Side-chain substitutions in an antibody against a MerR-type protein

The target is an HTH merR-type domain-containing protein from Actinomycetes: MTTLETAPAEQVHEGDFITPGVAAQHSLTPGQVAAMFNVNPKTVARWASSGVLSSIRTPGGHRRFREADVVALLNRRS

The starting binder is an antibody Fv: VH: QVQLQQSGPRLVRPSQTLSLTCAISGDSPSNSHRFWSWIRQSPSRGLEWLGRTPYFLGPNNDYAVSVKSRITVNPDTSRNQFTLQLNSVTPEDTALYYCARGLVPSDDSFYVIFDYWGQGTLVTVSS VL: QSALTQPASVSGSPGQSITISCTGTSSVIGDDNPVNWYQQHPDKAPKVLLYEFSKRPSGVSSRFSGSKSGNTASLTISGLQAEDQADYHCSSRWDSYPLVFGGGTKLTVL

Computed backbone of the complex, before any changes:
Amino acid sequence: MTTLETAPAEQVHEGDFITPGVAAQHSLTPGQVAAMFNVNPKTVARWASSGVLSSIRTPGGHRRFREADVVALLNRRS
Amino acid sequence: QVQLQQSGPRLVRPSQTLSLTCAISGDSPSNSHRFWSWIRQSPSRGLEWLGRTPYFLGPNNDYAVSVKSRITVNPDTSRNQFTLQLNSVTPEDTALYYCARGLVPSDDSFYVIFDYWGQGTLVTVSS
Amino acid sequence: QSALTQPASVSGSPGQSITISCTGTSSVIGDDNPVNWYQQHPDKAPKVLLYEFSKRPSGVSSRFSGSKSGNTASLTISGLQAEDQADYHCSSRWDSYPLVFGGGTKLTVL
């Protein structure tokens, strides 16, 4: 077990165990991400499904995003 | 309860910088789930969104195109407030200025609403 | 020019129903750019009345309802009351702007 607060940022992969700490760090909804970038919500869905932006799913199936990953996506733009 | 309290001058001379402050109680300017914004209102243009506290460095859509070259919106976490600076004002910038809190209203929603607003500051730009 | 067009004024009598329109230029109003409505009484800040065309926040009367047809969103106020006299603003988003407002509609209750 690692603490996400003290380790290098790691992308959560489908199939990894989701701890309460990892779940808590993924607080942004697709709507919040879309508003931060001012893009169509469908663009955020495409980023998630293509792996451009890492996400986890809640028990109800809704995607959640980590703010650090969202910021890293912006910083990867030329 | 969330409250937004505005302060700043009501008269500004042309070519000067308009500076307004919005003090926040019951929330924080560093809350990444919020879109802390400035919105102004005039008879000729109605309500006009000006900009929000930026999330990222570099090019983005945090400011309205019409004011982008003249505007800065900054959080001030230490005083629990955020500010507007609008440079090089002209009489066209005369308006009632509001600060407002934006948020996405539910997990099922994808779009921002503004649920709390400041009391408004009528700013006149005149010699 | 505003991307959202509203009538400048509408009027009605107590008990009547009225509708305020908000018409976008092509492709402004749609599933990806839904319309919100704000009510603004004199000398007060706007407050959100409806969001995403028709959803009511807690505490908003069911006399306020909303709909969409093509590029036009509509706010309907049934059973008009004197307190409904206010300005009404529609808003939406679009590519270059997180928020755009219509010109506003002044409702007079006679």

Binder residues are marked VH or VL, and numbering is sequential along each chain shown. The site includes a helical stretch of the target bearing Gln32, Ala35 and Met36, the following loop with Asn38 and Asn40, and a second helical surface from Glu67 to Leu74. CDR-H1 and CDR-H2 meet both helical surfaces, CDR-H3 reaches the target's Gln32, Pro41 and Arg64, and VL lies along the loop.

All structures here are predictions, and every change in binding is a computer's assessment of them, not a measurement. Each mutant is made from, and compared with, the best design so far, called the reference.

Problem. Does VH Asn61→Asp strengthen the binder's hold on the target?

Solution. No, predicted binding stays roughly where it was. In CDR-H2, the asparagine rests against the target's Asn38. The similarly sized aspartate keeps that contact and adds a hydrogen bond, whose value may be offset by the cost of drawing a charge away from water. The starting design remains the reference.

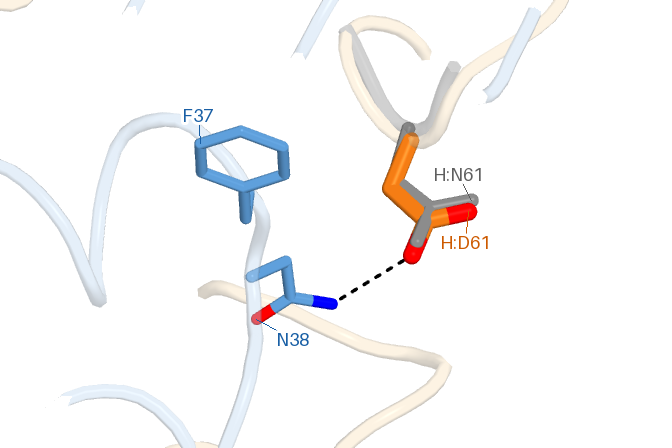
VH Asn61→Asp beside the target's Phe37 and Asn38, with the old side chain gray, the new one orange and target residues blue. Here and below, any dashes link polar atoms that lie close in one sampled model; the text goes by what most predictions agree on, which may be fewer bonds.

Problem. Does VH Phe35→Pro / VH Phe56→Leu compromise binding relative to the reference?

Solution. Yes, it is predicted to. VH Phe35 in CDR-H1 covers the target's Ala35 and Met36, and VH Phe56 in CDR-H2 meets its Leu74, but the mutant cannot be placed reliably. Proline removes both an aromatic surface and a backbone hydrogen-bond donor, a plausible cause, though this pair alone cannot assign blame. Neither substitution is kept.

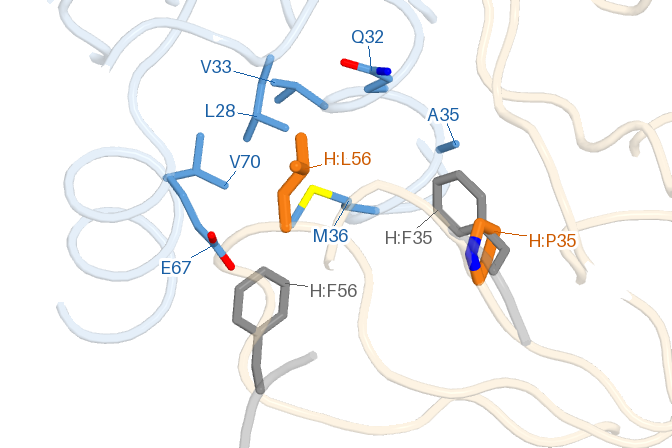
VH Phe35→Pro / VH Phe56→Leu laid onto the reference pose, with target residues including Ala35, Met36 and Val70.

Problem. Would VL Tyr97→Asn make the binder better?

Solution. Probably not; it looks unchanged in the model. Either residue at this CDR-L3 position only grazes the target's Asn38, so the ring seems to contribute little. The reference keeps its tyrosine.

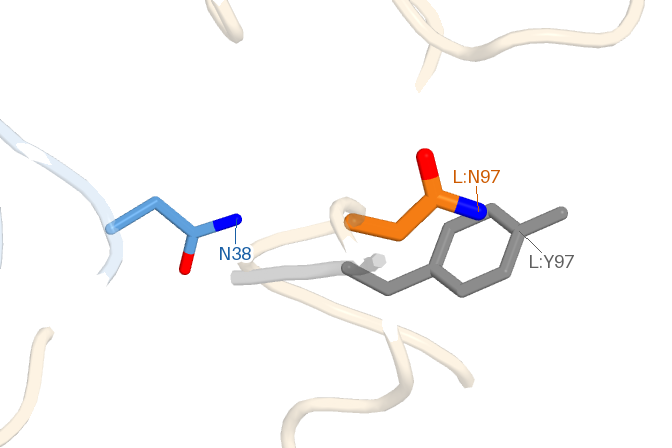
VL Tyr97→Asn near the target's Asn38.

Problem. Does VH Val104→Gln / VL Pro98→Thr strengthen the hold on the target?

Solution. No, predicted binding gets far weaker. VH Val104 in CDR-H3 sits against the target's Gln32, and VL Pro98 in CDR-L3 against its Asn38. The mutant has no dependable bound structure. Glutamine may be too long and polar for valine's place, or losing proline may loosen its loop. The pair is dropped.

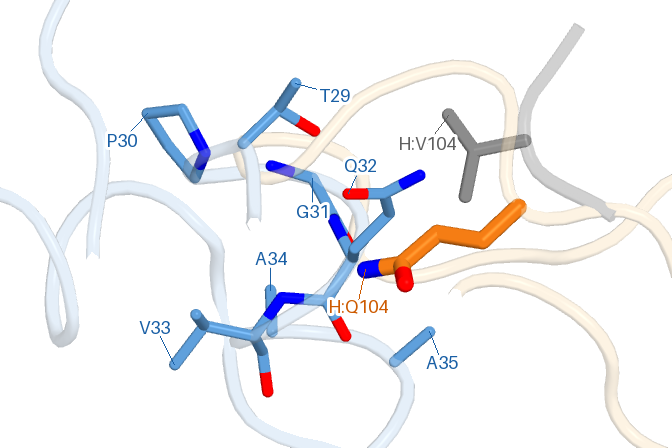
VH Val104→Gln laid onto the reference pose, beside the target's Thr29 through Ala35.

Problem. Does VH Phe56→Leu alone compromise binding?

Solution. No, it is predicted to match the reference. Phenylalanine touches the target's Leu74, while leucine touches both Val71 and Leu74, so this hydrophobic patch apparently needs no ring. That points to VH Phe35→Pro as the likelier problem in the earlier pair. The reference is unchanged.

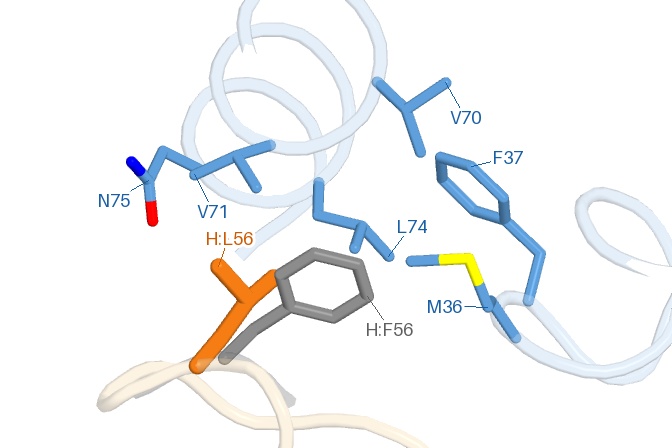
VH Phe56→Leu among target residues including Met36, Val71 and Leu74.

Problem. Would VH His33→Ser / VL Asp95→Ile make the binder better?

Solution. Probably not; the prediction looks worse. VH His33 in CDR-H1 hydrogen-bonds to the target's Ser27 and Gln32 and touches its Leu28, while the backbone of VL Asp95 bonds to the target's Asn38. How the mutant would sit is uncertain. Serine may fall short of histidine's partners, or branched isoleucine may disturb CDR-L3. Neither is carried forward.

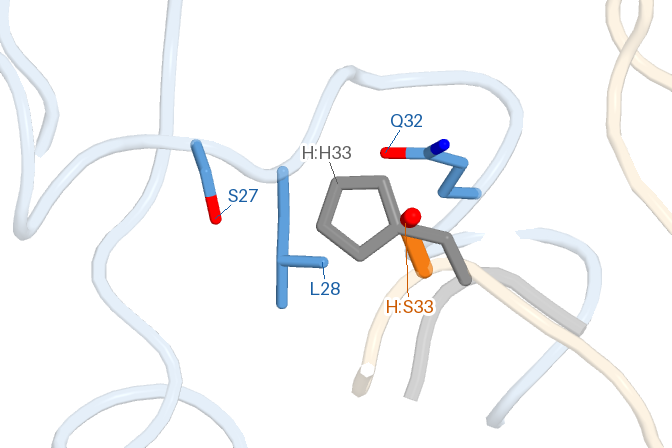
VH His33→Ser with the target's Ser27, Leu28 and Gln32.

Problem. Does VL Arg93→Phe / VL Asp95→His strengthen binding?

Solution. No, computed binding is much weaker. Both original CDR-L3 residues hydrogen-bond to the target's Asn38, and the model finds no trustworthy arrangement for the mutant. A phenylalanine side chain cannot donate hydrogen bonds as arginine does, which may matter, but the histidine could also contribute. The reference stands.

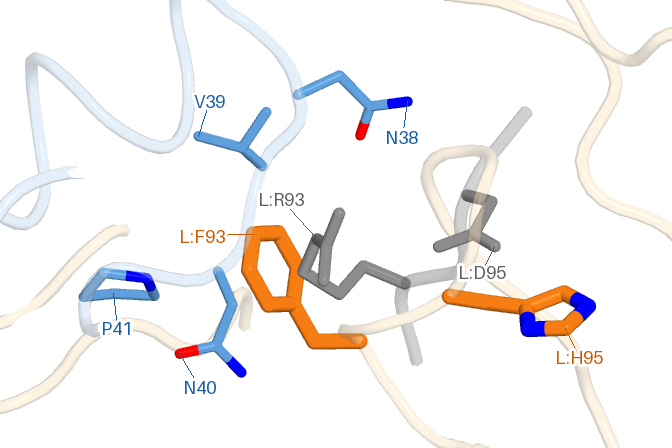
VL Arg93→Phe / VL Asp95→His beside the target's Asn38 through Pro41.

Problem. Does VH Asn61→Trp compromise binding relative to the reference?

Solution. No, the two are modelled as about equal. Tryptophan retains the contact with the target's Asn38, leans on its Phe37 and hydrogen-bonds to that residue's backbone. Meanwhile, VL Asp32 loses its salt bridge to the target's Lys42, so gains and losses may cancel. Asparagine stays.

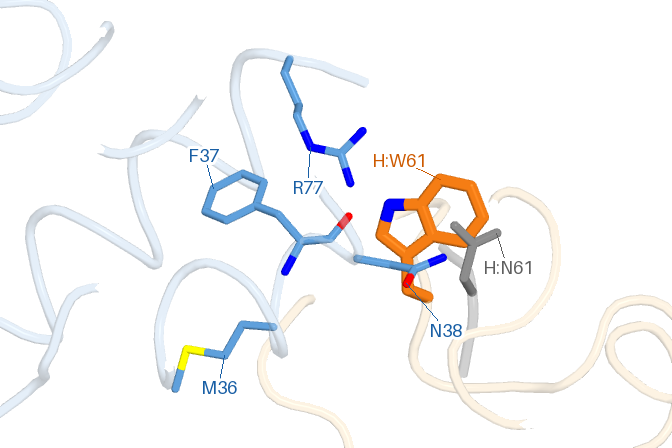
VH Asn61→Trp with the target's Met36, Phe37, Asn38 and Arg77.

Problem. Would VH His33→Trp make the binder better?

Solution. Probably not; its predicted binding looks worse. Histidine fits against the target's Ser27, Leu28 and Gln32, whereas the tryptophan mutant has no clear placement. The larger, rigid ring may be hard to accommodate at this mostly polar junction of loop and helix. The substitution is set aside.

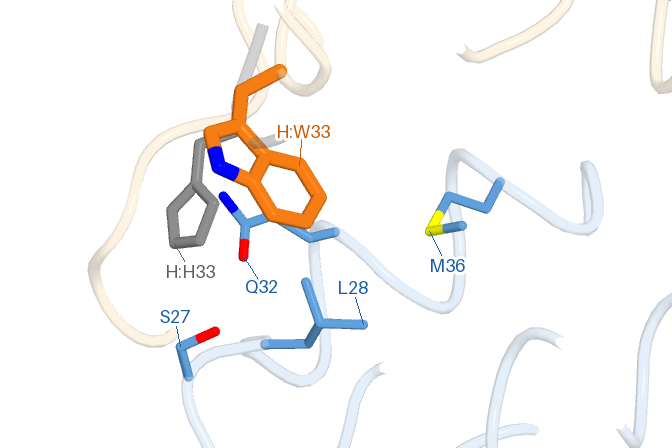
VH His33→Trp with the target's Ser27, Leu28, Gln32 and Met36.

Problem. Does VH Phe56→Ile / VL Arg93→Leu tighten the binder's grip?

Solution. No, binding is expected to be far weaker. The original residues contact the target's Leu74 and Asn38, respectively, and the new contacts cannot be read with confidence. Since VH position 56 tolerates leucine and both mutants lacking VL Arg93 fall sharply, losing the arginine is the likelier cause, although no mutant isolates it. The reference is retained.

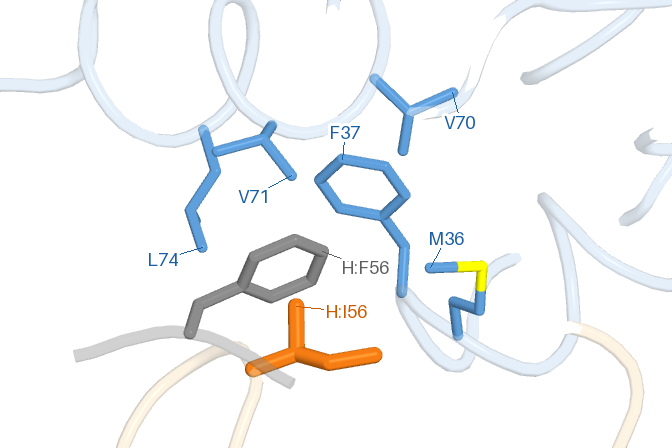
VH Phe56→Ile laid onto the reference pose, near target residues including Met36, Val71 and Leu74.

Problem. Does VH Tyr55→Phe compromise binding?

Solution. No, it is a predicted improvement. The CDR-H2 tyrosine lies against the target's Met36, yet phenylalanine, lacking only the hydroxyl, makes no consistent target contact. Neighbouring VH Phe56 leaves the target's Leu74 and now rests on its Glu67 and Val71. These contacts do not explain the gain. This mutant becomes the reference.

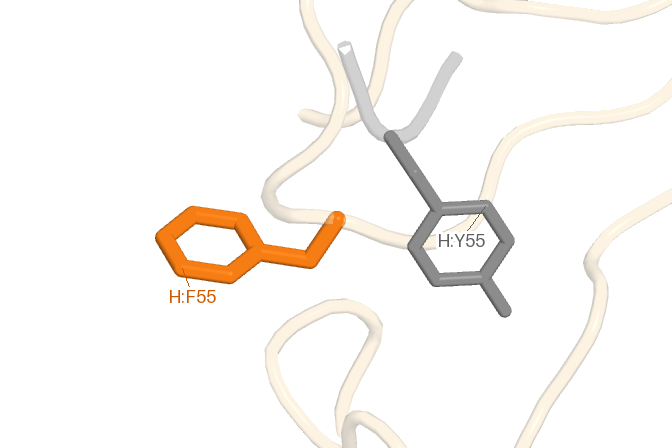
VH Tyr55→Phe with the old binder laid onto the new pose and no target residue close enough to draw.

Problem. Would VH Phe56→Leu / VH Tyr111→Ser make the binder better?

Solution. Probably, yes, according to the model. VH position 56 gives up the target's Glu67 and Val71, and VH position 111 in CDR-H3 has no stable contact in either the reference or the mutant. The binder shifts: VH Ser106 and the backbone of VH Val104 hydrogen-bond to the target's Gln32, and VH Asp108 meets its His62.

In exchange, VH His33 loses its bond to the target's Gln32, VH Asp107 its salt bridge to the target's Arg64, and VL Arg93 its bond to the target's Asn38 backbone. Smaller side chains may let the loops settle differently, but neither can be credited alone. Both enter the reference.

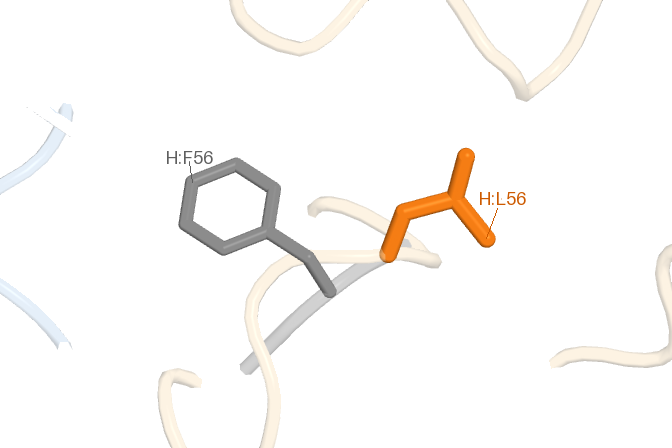
VH Phe56→Leu with the old binder laid onto the new pose and no target residue within drawing range.

Problem. Does VH Pro54→Ile strengthen the hold on the target?

Solution. Yes, it strengthens predicted binding. The CDR-H2 proline has no lasting target contact, whereas isoleucine reaches the target's Met36, a suitable hydrophobic partner. The binder shifts again, restoring the hydrogen bonds from VH His33 to the target's Ser27 and Gln32 and undoing the contacts just gained by VH Val104, Ser106 and Asp108. Both the new packing and a freer backbone may help. Isoleucine is carried forward.

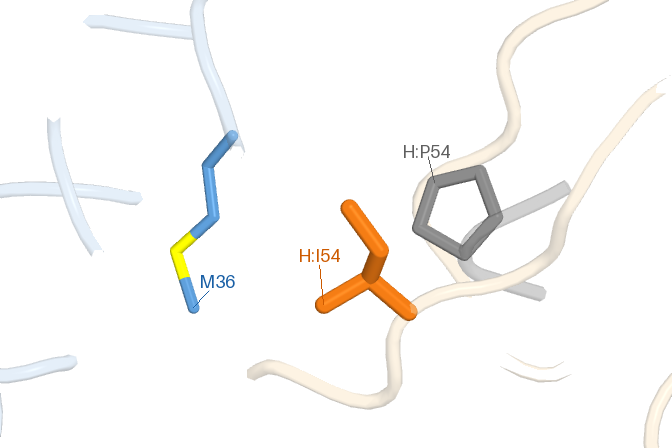
VH Pro54→Ile beside the target's Met36.

Problem. Does VH Ser32→Phe compromise binding relative to the reference?

Solution. Yes, in the prediction it does. This CDR-H1 serine hydrogen-bonds to the target's Glu67. Phenylalanine instead presses against the target's Leu28, Met36, Glu67 and Val71, and the binder moves. The contacts of VH Val104, Ser106 and Asp108 return, while VH His33 loses its bonds to the target's Ser27 and Gln32. The added packing apparently does not repay the lost polar contacts, and serine stays.

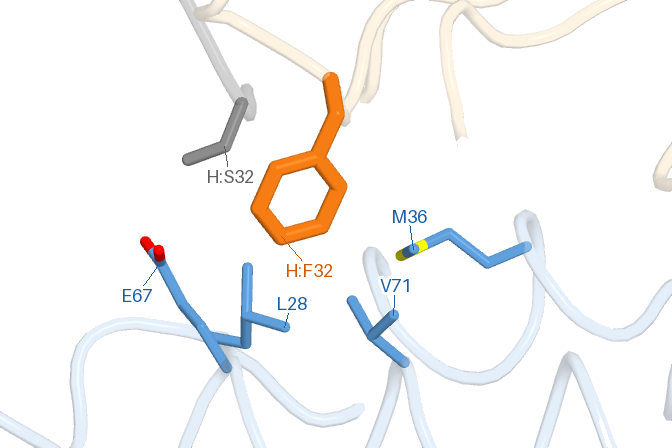
VH Ser32→Phe with the target's Leu28, Met36, Glu67 and Val71.

Problem. Would VH Asp107→Glu make the binder better?

Solution. Probably not; computed binding looks unchanged. Either acid in CDR-H3 forms a salt bridge with Arg64 on a target strand. The longer glutamate also touches the target's His62, while VL Arg93 loses its bond to the target's Asn38 backbone. The shared charge may matter more than length. The reference keeps aspartate.

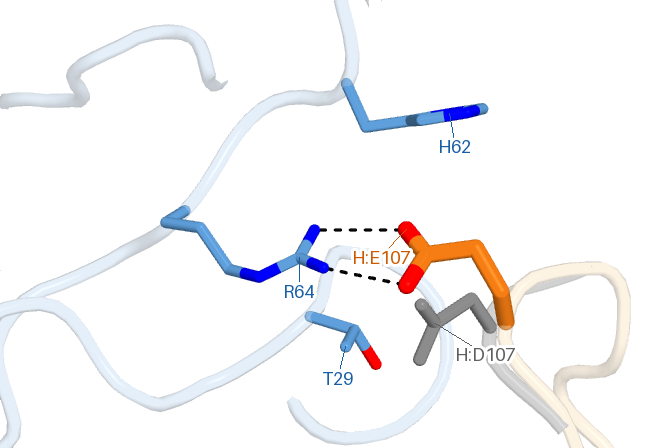
VH Asp107→Glu with the target's Thr29, His62 and Arg64.

Problem. Does VH His33→Lys / VL Trp94→Thr strengthen binding?

Solution. Yes, modelled binding is stronger. Lysine gives up histidine's hydrogen bonds but lies along the target's Ser27, Leu28 and Gln32, perhaps because a long, flexible chain fits where tryptophan's bulk does not. In CDR-L3, threonine preserves the backbone bond to the target's Asn38. Elsewhere, VH Leu57 gains contact with the target's Val71, and VH Asp107 with its Thr29. The gain belongs to the pair, and both are kept.

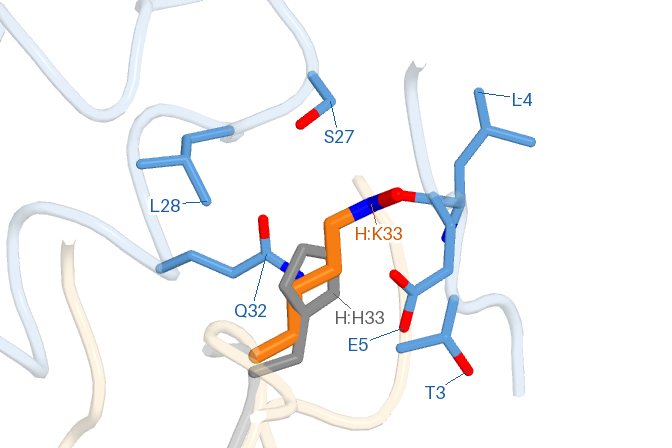
VH His33→Lys with target residues including Ser27, Leu28 and Gln32.

That mutant is the best design overall: VH: QVQLQQSGPRLVRPSQTLSLTCAISGDSPSNSKRFWSWIRQSPSRGLEWLGRTIFLLGPNNDYAVSVKSRITVNPDTSRNQFTLQLNSVTPEDTALYYCARGLVPSDDSFSVIFDYWGQGTLVTVSS VL: QSALTQPASVSGSPGQSITISCTGTSSVIGDDNPVNWYQQHPDKAPKVLLYEFSKRPSGVSSRFSGSKSGNTASLTISGLQAEDQADYHCSSRTDSYPLVFGGGTKLTVL

It carries VH His33→Lys / VH Pro54→Ile / VH Tyr55→Phe / VH Phe56→Leu / VH Tyr111→Ser / VL Trp94→Thr. It is predicted to bind far better than the starting design, with a confidently modelled interface.

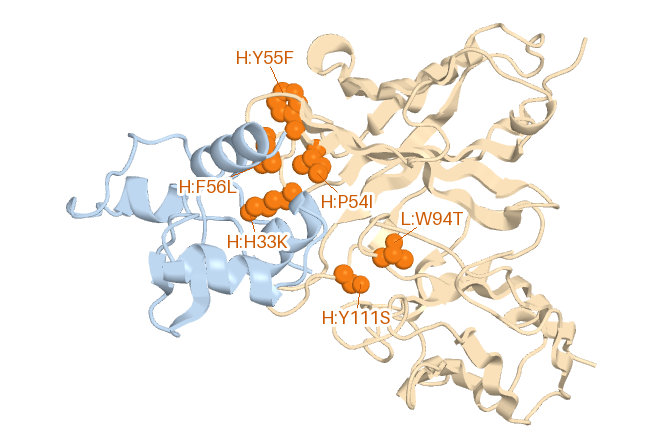
The whole final complex, with the target pale blue, the binder pale orange and side chains that differ from the start as orange spheres.

The predictions favor hydrophobic side chains over the target's helices: VH Phe35 and Ile54 around its Met36, and VH Leu56 and Leu57 around its Val71. They also favor phenylalanine over tyrosine at VH 55, for unclear reasons. Near the target's Gln32, the preferred design has compact VH Val104 and flexible VH Lys33, though neither is tested alone.

Polar target residues suit polar partners: small VH Ser32 for the target's Glu67, an acid of either length at VH 107 for its Arg64, and VL Asp32 for its Asn40. The target's Asn38 is held by VL Arg93, the backbones of VL Thr94 and Asp95, and the ring of VL Pro98.

The predictions disfavor phenylalanine at VH 32 and tryptophan at VH 33. On the evidence of paired substitutions, they also warn against proline at VH 35, against VH His33→Ser / VL Asp95→Ile, and most strongly against replacing VL Arg93 or combining VH Val104→Gln / VL Pro98→Thr. Extra contacts alone do not ensure better predicted binding, so weigh each against what the rest of the interface loses.